Side-chain swaps in a minibinder against a Syntrophaceae zinc metalloprotease

The target was a zinc metalloprotease from Syntrophaceae, possibly a single domain of it.

Target sequence: MVIGAQPWREIKMMENILLIPIGAVDSGILDSTAGALREIFGCEAMSGKSQPVPPETYDARRRQYASHRILKILEPLKPDRHTILLGVIDLDLYVPQLNFVFGEADPAAGVAIIALPRLRQEFYGLKPDRVIFLLRAAKEAIHELGHLQGLDHCPDPGCVMHFSNSLRDTDVKEARFCAACRESLMKPGS

Starting binder: MAYIYENDGGDLFLYFEDGDEYYVYQRTPNGRWSLALVFDDDPESVDYLLENVNDSGEVPDEYDEDLIEEVADMTPEEVEEYLAEYDDFEEFSQ

In silico complex, binder last:
């Protein structure tokens, strides 16, 4: 038990990350992603209760689910304002005016989501590769949660906050923040 | 070398080679083409992809064998410009 003899730790609530599977999601992906988030953010990260795929968010012409509407469904599931929710869905997502997204963040609400299908080699007719798939999922999760922590996109192609136009961009960057972005996260009041 | 193919879900792709790099373009749900990924020095992925192309069904009517022959000698920039002619503008009004 930590007594309030450490004022700076007592004022600064520990941030918790709760991964919310939406529909059927492989537990190996959830465990691997949670591990990466624990390493990068230094806080607890664990899977929560699975949620059903919300059928009202499906667009049959696109064969995709509306990401922004799913985020609105996730927001009331937060147990408190200090817990970050990360939805994980193994179905294709879109936002208005975009063809698809790998993920989306709502910093005001403290919720984000990532989509798995387009992170797999086999989606593109390529040989399955679970290692690269797990790494891509971690990069997308870290990227979206970086937005929830107030980071913008980074011009450094090696930084996880670099904008990905394609998986080539994702595969070039690392599953970690560059020094500049890490410094921004550590600033008082950031 | 260039090929048009589908995945198991019916999504449409264009594979082509430029030097030592391999490009995969995807036709998105709104009927546009965009770059999906680029890779190099991965002969197993190339072999795997070429096997899938040989098993793919017929391409949509708006694409033909002449498209494949024309893009095989293009740069990535030329391919993107050429593929823009095959965008379905009616799907942009969603």
């Amino acid at each position: 038990m930590v007594i309030g003899a450490q004022p700076w730790r007592e004022i600064k609530m520990m941030e918790n990350i709760l991964l919310i599977p939406i529909g059927a999601v492989d537990s190996g992906i959830l465990d691997s992603t949670a591990g990466a988030l624990r390493e990068i953010f230094g806080c607890e990260a664990m899977s929560g209760k699975s949620q059903p795929v919300p059928p009202e968010t499906y667009d049959a012409r696109r064969r995709q689910y509306a990401s922004h509407r799913i985020l609105k469904i996730l927001e009331p599931l937060k147990p408190d304002r200090h817990t970050i929710l990360l939805g994980v869905i193994d179905l294709d997502l879109y936002v208005p005016q975009l063809n698809f997204v790998f993920g989306e963040a709502d910093p005001a609400a403290g919720v984000a989501i990532i989509a798995l299908p387009r992170l797999r080699q086999e989606f593109y007719g390529l040989k399955p590769d679970r290692v690269i798939f797990l790494l891509r999922a971690a990069k997308e999760a870290i990227h979206e949660l970086g937005h929830l922590q107030g980071l913008d996109h980074c011009p450094d192609p090696g930084c996880v906050m670099h904008f990905s136009n394609s998986l080539r961009d994702t595969d070039v960057k690392e599953a970690r923040f560059c020094a500049a972005c890490r410094e921004s996260l550590m600033k008082p009041g950031s | 070398m260039a090929y048009i193919y589908e995945n198991d879900g019916g999504d449409l792709f264009l594979y082509f080679e430029d030097g030592d790099e391999y490009y995969v373009y995807q036709r998105t749900p709104n009927g546009r083409w965009s770059l999906a990924l680029v890779f190099d020095d991965d002969p197993e992925s190339v072999d795997y992809l070429l096997e899938n192309v040989n098993d793919s069904g017929e391409v949509p009517d708006e694409y033909d064998e002449d498209l494949i022959e024309e893009v095989a000698d293009m740069t990535p920039e030329e391919v993107e410009e050429y593929l823009a002619e095959y965008d379905d503008f009616e799907e942009f009004s969603q």

All structures and all changes in binding described here were computed, and none was checked by experiment.

The first variant was V24→Y/L37→F/S45→F/Y48→Q. On the binder's sheet, V24 and L37 lay against target Y124, with L37 also reaching target L126 and L167. In helix 1, S45 only grazed the target, while Y48 covered its G125–P128 loop. The predicted effect was negative. The pose shifted, and although Y24 and F37 kept the old partners and F45 met target L126, Q48 held only target K127. Losing the tyrosine's broad cover may have contributed.

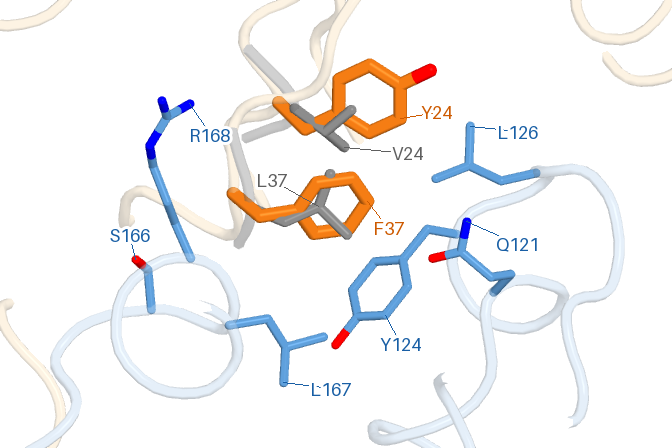
L37→F and V24→Y near target Y124, L126 and L167, with old side chains gray, new ones orange and target residues blue. Only one of the repeated predictions is pictured each time, with dashes for its possible hydrogen bonds; the description keeps to bonds found in a majority of the models.

D11→N, in strand 2, replaced an aspartate that formed a salt bridge with target R63. By the model, this variant was more likely to bind, and it became the running best. N11 hydrogen-bonded to target R118 and rested against target F123, while binder Y15 and A36 gained hydrogen bonds to the target's backbone. A neutral amide probably suited a spot between an arginine and an aromatic ring better than a charge did.

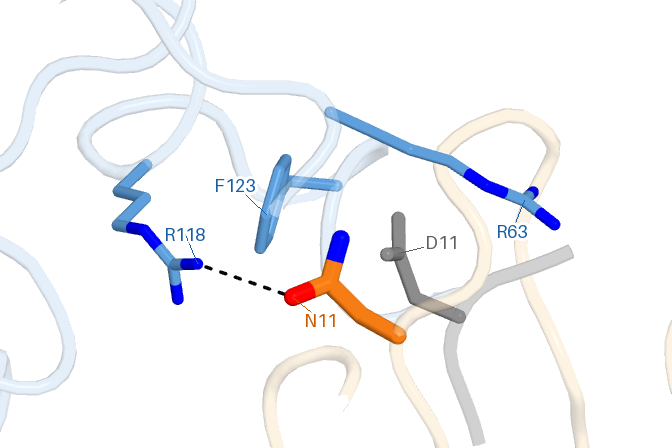
D11→N with target R63, R118 and F123.

F13→L, on the same strand, altered a side chain lying against target F123 and Y124. The prediction was essentially unchanged, and F13 stayed. Leucine gave up F123 but kept Y124, which suggested that a smaller hydrophobic group could do much of the ring's job.

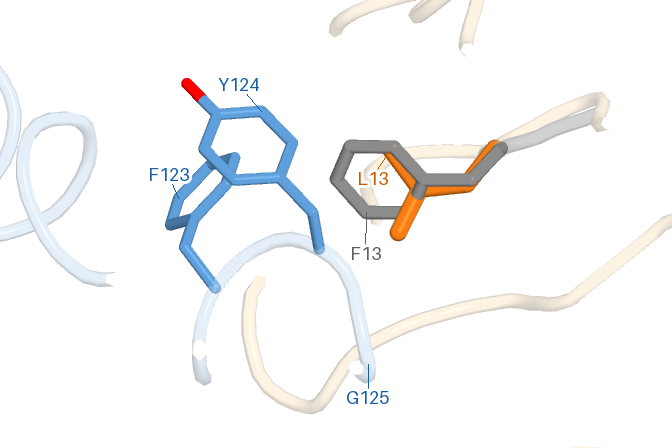
F13→L with target F123, Y124 and G125.

In G9→E/F13→V/P29→D/N52→Q, the same phenylalanine changed along with two loop residues near target R63 and an asparagine hydrogen-bonded to the backbone of target G125. The variant came out far behind in the prediction. The binder took a different pose, in which none of the new residues held a steady contact. Valine may have been too short for the target's aromatic pair, but no swap could be singled out.

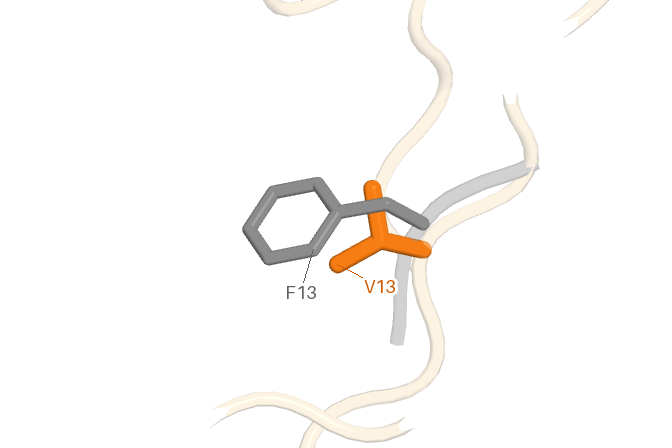
F13→V, with the old binder laid onto the new pose and no target residue close enough to draw.

E90→V changed a helix 3 residue that had no lasting contact with the target. The predicted effect was neutral, and the swap was not kept. Valine made no contact either, so the lost charge apparently mattered little.

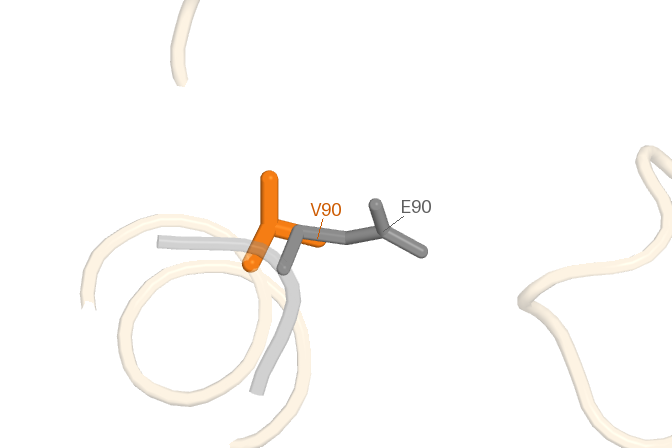
E90→V, with no target residue close enough to draw.

G10→P/R32→A/L35→H/L37→Y combined three peripheral positions, skimming target R63, N99 and S166/R168 respectively, with the leucine nestled among target Y124, L126 and L167. The model made this variant far less likely to bind. Y37 added hydrogen bonds to target Q121 and R136, and P10 met target R63, but H35 remained marginal and the pose shifted. Binder N11 lost target R118, Q26 lost F100 and A36 lost Y124. The new bonds may have come at the price of the overall fit.

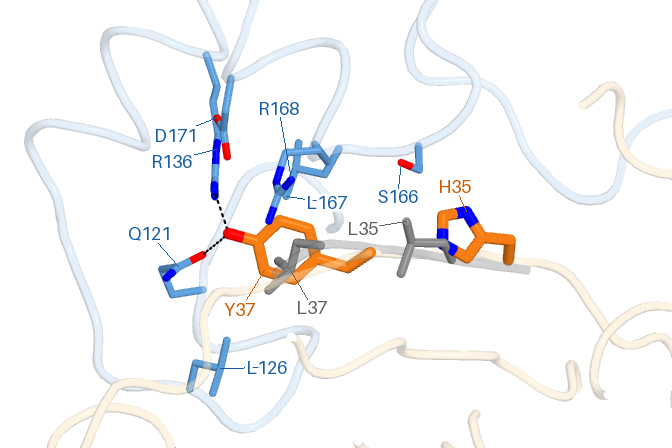
L37→Y and L35→H near target Q121, L126, R136, S166, L167 and R168.

N7→D/R32→Y/L37→R/E44→D again changed R32 and L37, together with N7, which hydrogen-bonded to the backbone of target F123, and E44, which paired with target K127. The predicted effect was strongly negative. No reliable pose emerged, so new contacts could not be read. An arginine placed in a hydrophobic patch near target R136 and R168 was one plausible cause.

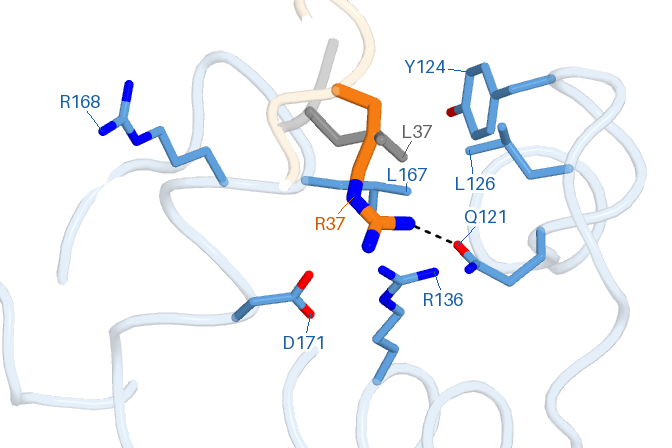
L37→R with target Y124, L126, R136, L167 and R168.

L35→F/S45→Q involved a strand 4 leucine that brushed target S166 and R168 and a helix 1 serine with no steady partner. This pair came out ahead in the prediction and joined N11 in the running best. F35 settled against S166 and R168, while Q45 lay along target L126 and K127 and hydrogen-bonded to the K127 backbone. Both larger side chains seemed to bridge gaps, the ring offering a good face to arginine, though their shares could not be separated.

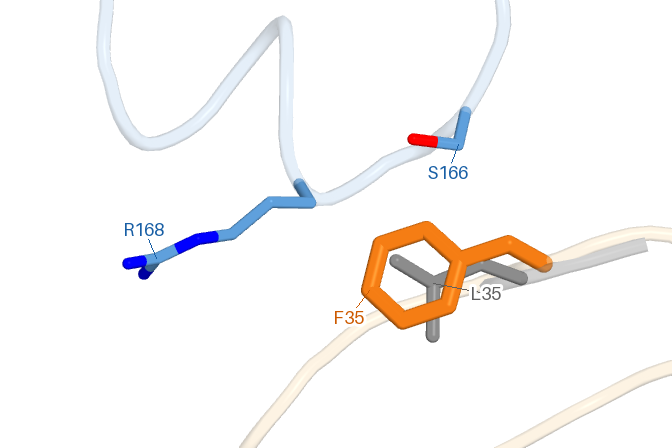
L35→F with target S166 and R168.

S34→R/S93→A changed a strand 4 serine in slight contact with target N99 and a helix 3 serine away from the interface. Binding became much less likely, by the model. R34 hydrogen-bonded to target N165, but binder N11, Q26 and P29 lost their contacts with target R118, F100 and R62, respectively. A93 touched nothing, so suspicion fell on the arginine, whose bulk may have pried this edge apart.

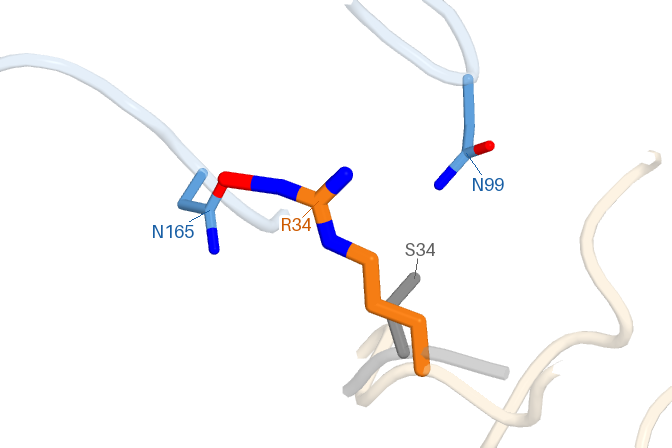
S34→R with target N99 and N165.

P29→R/S34→R paired that same arginine swap with a change to the loop proline resting on target R62 and R63. It finished far behind in the prediction. The pose shifted, and R29 sat close to the like charge of R62. R34 reached target F100 and the N165 backbone, yet the links from binder N11 and Q26 broke again. Added positive charge probably fitted poorly beside this arginine-rich surface.

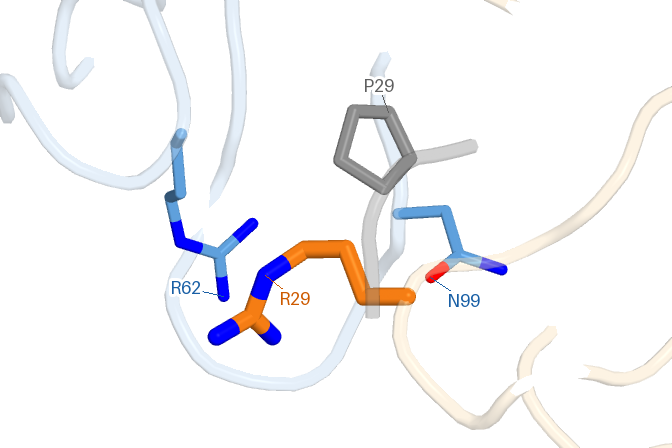
P29→R near target R62 and N99, with the old binder laid onto the new pose.

F13→K/F35→L/F39→I/E44→D replaced the binder's rings against target F123/Y124, S166/R168 and L126, and shortened the acid paired with target K127. The effect on predicted binding was large and negative. K13 still lay against the aromatic pair and bonded to the F123 backbone, and I39 kept L126. However, L35 made only glancing contact and D44 lost the salt bridge. Reduced reach at those two positions may have mattered, as may a charge against aromatic rings.

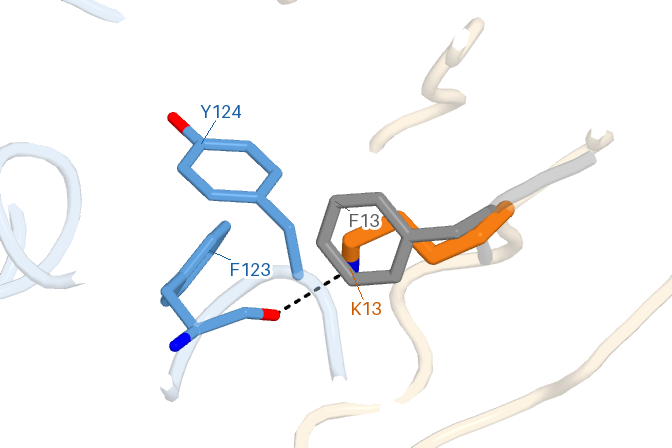
F13→K with target F123 and Y124.

S93→A was then tried alone, at a site without a target partner. It came out level in the prediction and was not adopted. Alanine also stayed clear of the target, which pointed to S34→R as the source of the earlier loss with S34→R/S93→A.

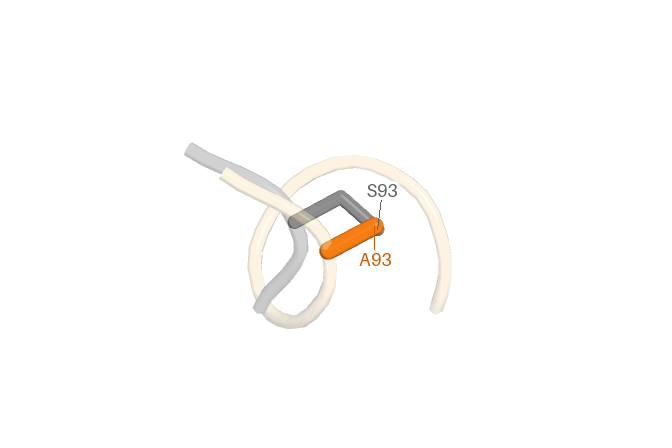
S93→A, with no target residue near enough to be shown.

In Y5→W/N7→H/R32→A/Q45→D, the old strand 1 tyrosine lay on target Y124 and G125. N7 and Q45 hydrogen-bonded to the backbone at target F123 and K127, and the R32 backbone bonded to target N99. The variant was less likely to bind, by the model. W5 kept the tyrosine's partners, H7 leaned on F123 and D45 formed a salt bridge with K127, but those hydrogen bonds were gone. The ion pair perhaps could not replace glutamine's closer fit.

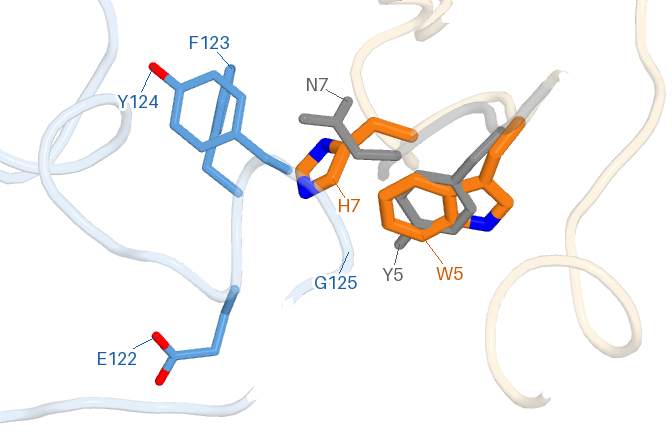
Y5→W and N7→H with target E122, F123, Y124 and G125.

N7→S/V38→M shortened the asparagine bonded to the target F123 backbone and lengthened a strand 4 valine at the fringe of target R168. The prediction showed no real difference, and the running best stood. S7 lost the bond and M38 gained no firmer hold, suggesting that the N7 bond was dispensable.

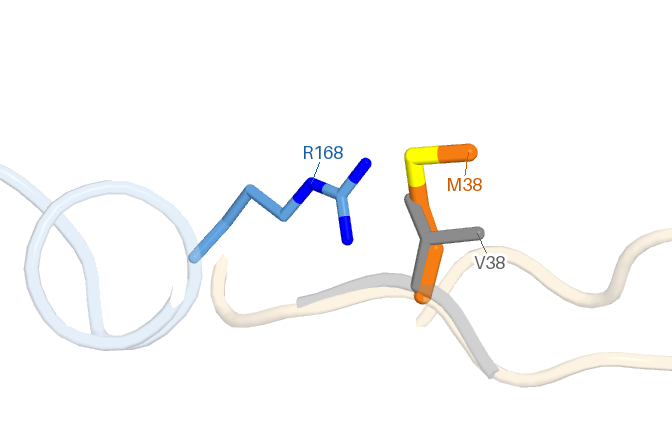
V38→M with target R168.

Y5→L/N52→Q/F92→S/S93→A changed the tyrosine on target Y124 and G125, the asparagine bonded to the G125 backbone, and two helix 3 residues off the interface. The predicted effect was positive, and all four swaps entered the running best. L5 only skimmed G125, Q52 rested on it without the hydrogen bond, and S92 and A93 had no steady partners. The contacts did not explain the gain.

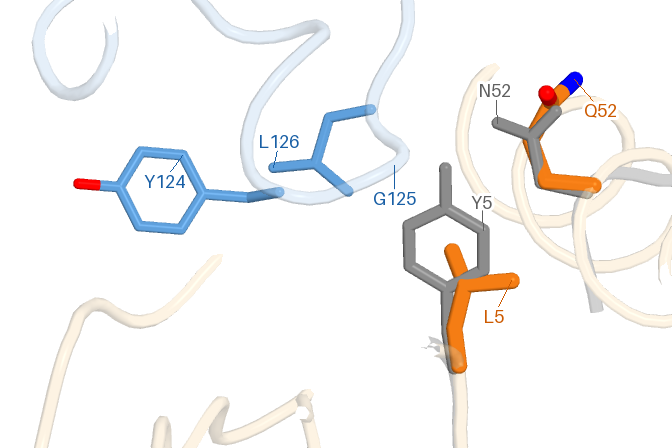
N52→Q and Y5→L with target Y124, G125 and L126.

F35→Y/Q45→F altered the ring against target R168 and the glutamine lying along target L126 and K127. This variant fell behind in the prediction and was dropped. Y35 kept R168, whereas F45 kept only its contact with K127, losing L126 and the backbone hydrogen bond. Position 45 was the likelier cause, although the swaps were not tested apart.

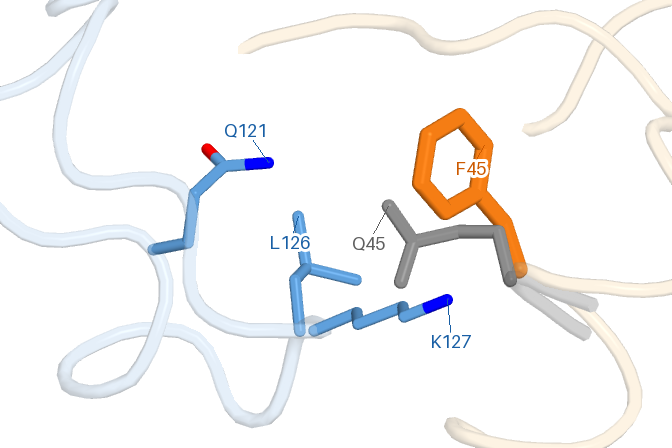
Q45→F with target Q121, L126 and K127.

The best design overall carried Y5→L/D11→N/L35→F/S45→Q/N52→Q/F92→S/S93→A. It came out far ahead of the start in the prediction, with a confidently modelled interface.

Final binder: MAYILENDGGNLFLYFEDGDEYYVYQRTPNGRWSFALVFDDDPEQVDYLLEQVNDSGEVPDEYDEDLIEEVADMTPEEVEEYLAEYDDFEESAQ

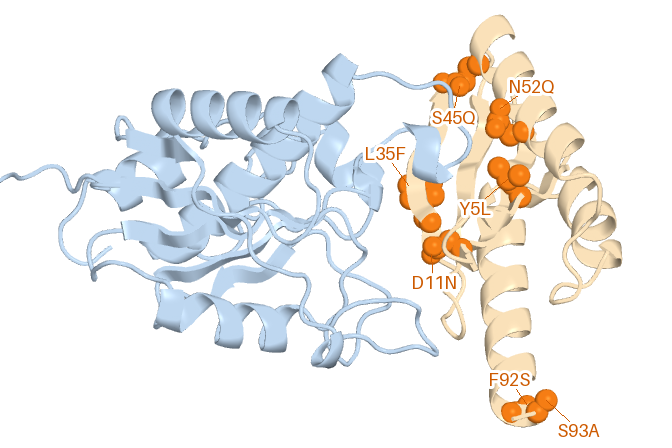
The final complex, with the target pale blue, the binder pale orange and side chains that differ from the start as orange spheres.

The predictions favored hydrophobic cover for target F123, Y124 and L126, supplied by binder F13, A36, L37 and F39, with leucine tolerated at 13. Neutral amides at binder 11 and 26 suited target R118. At the sheet's edge, the A36 backbone paired with target L167 and R168, and F35 offered a ring to that arginine. Along the target's G125–P128 loop, the favored set was a broad aromatic at binder 48, glutamine at 45 and a glutamate at 44 long enough to reach K127.

The clearest thing to avoid was arginine at binder 34. Arginine at 29, larger or charged residues at 37, aspartate at 44, and phenylalanine or aspartate at 45 also appeared only in variants predicted to bind less well, though always alongside other swaps. New contacts seemed worthwhile in the predictions only when the existing fit survived.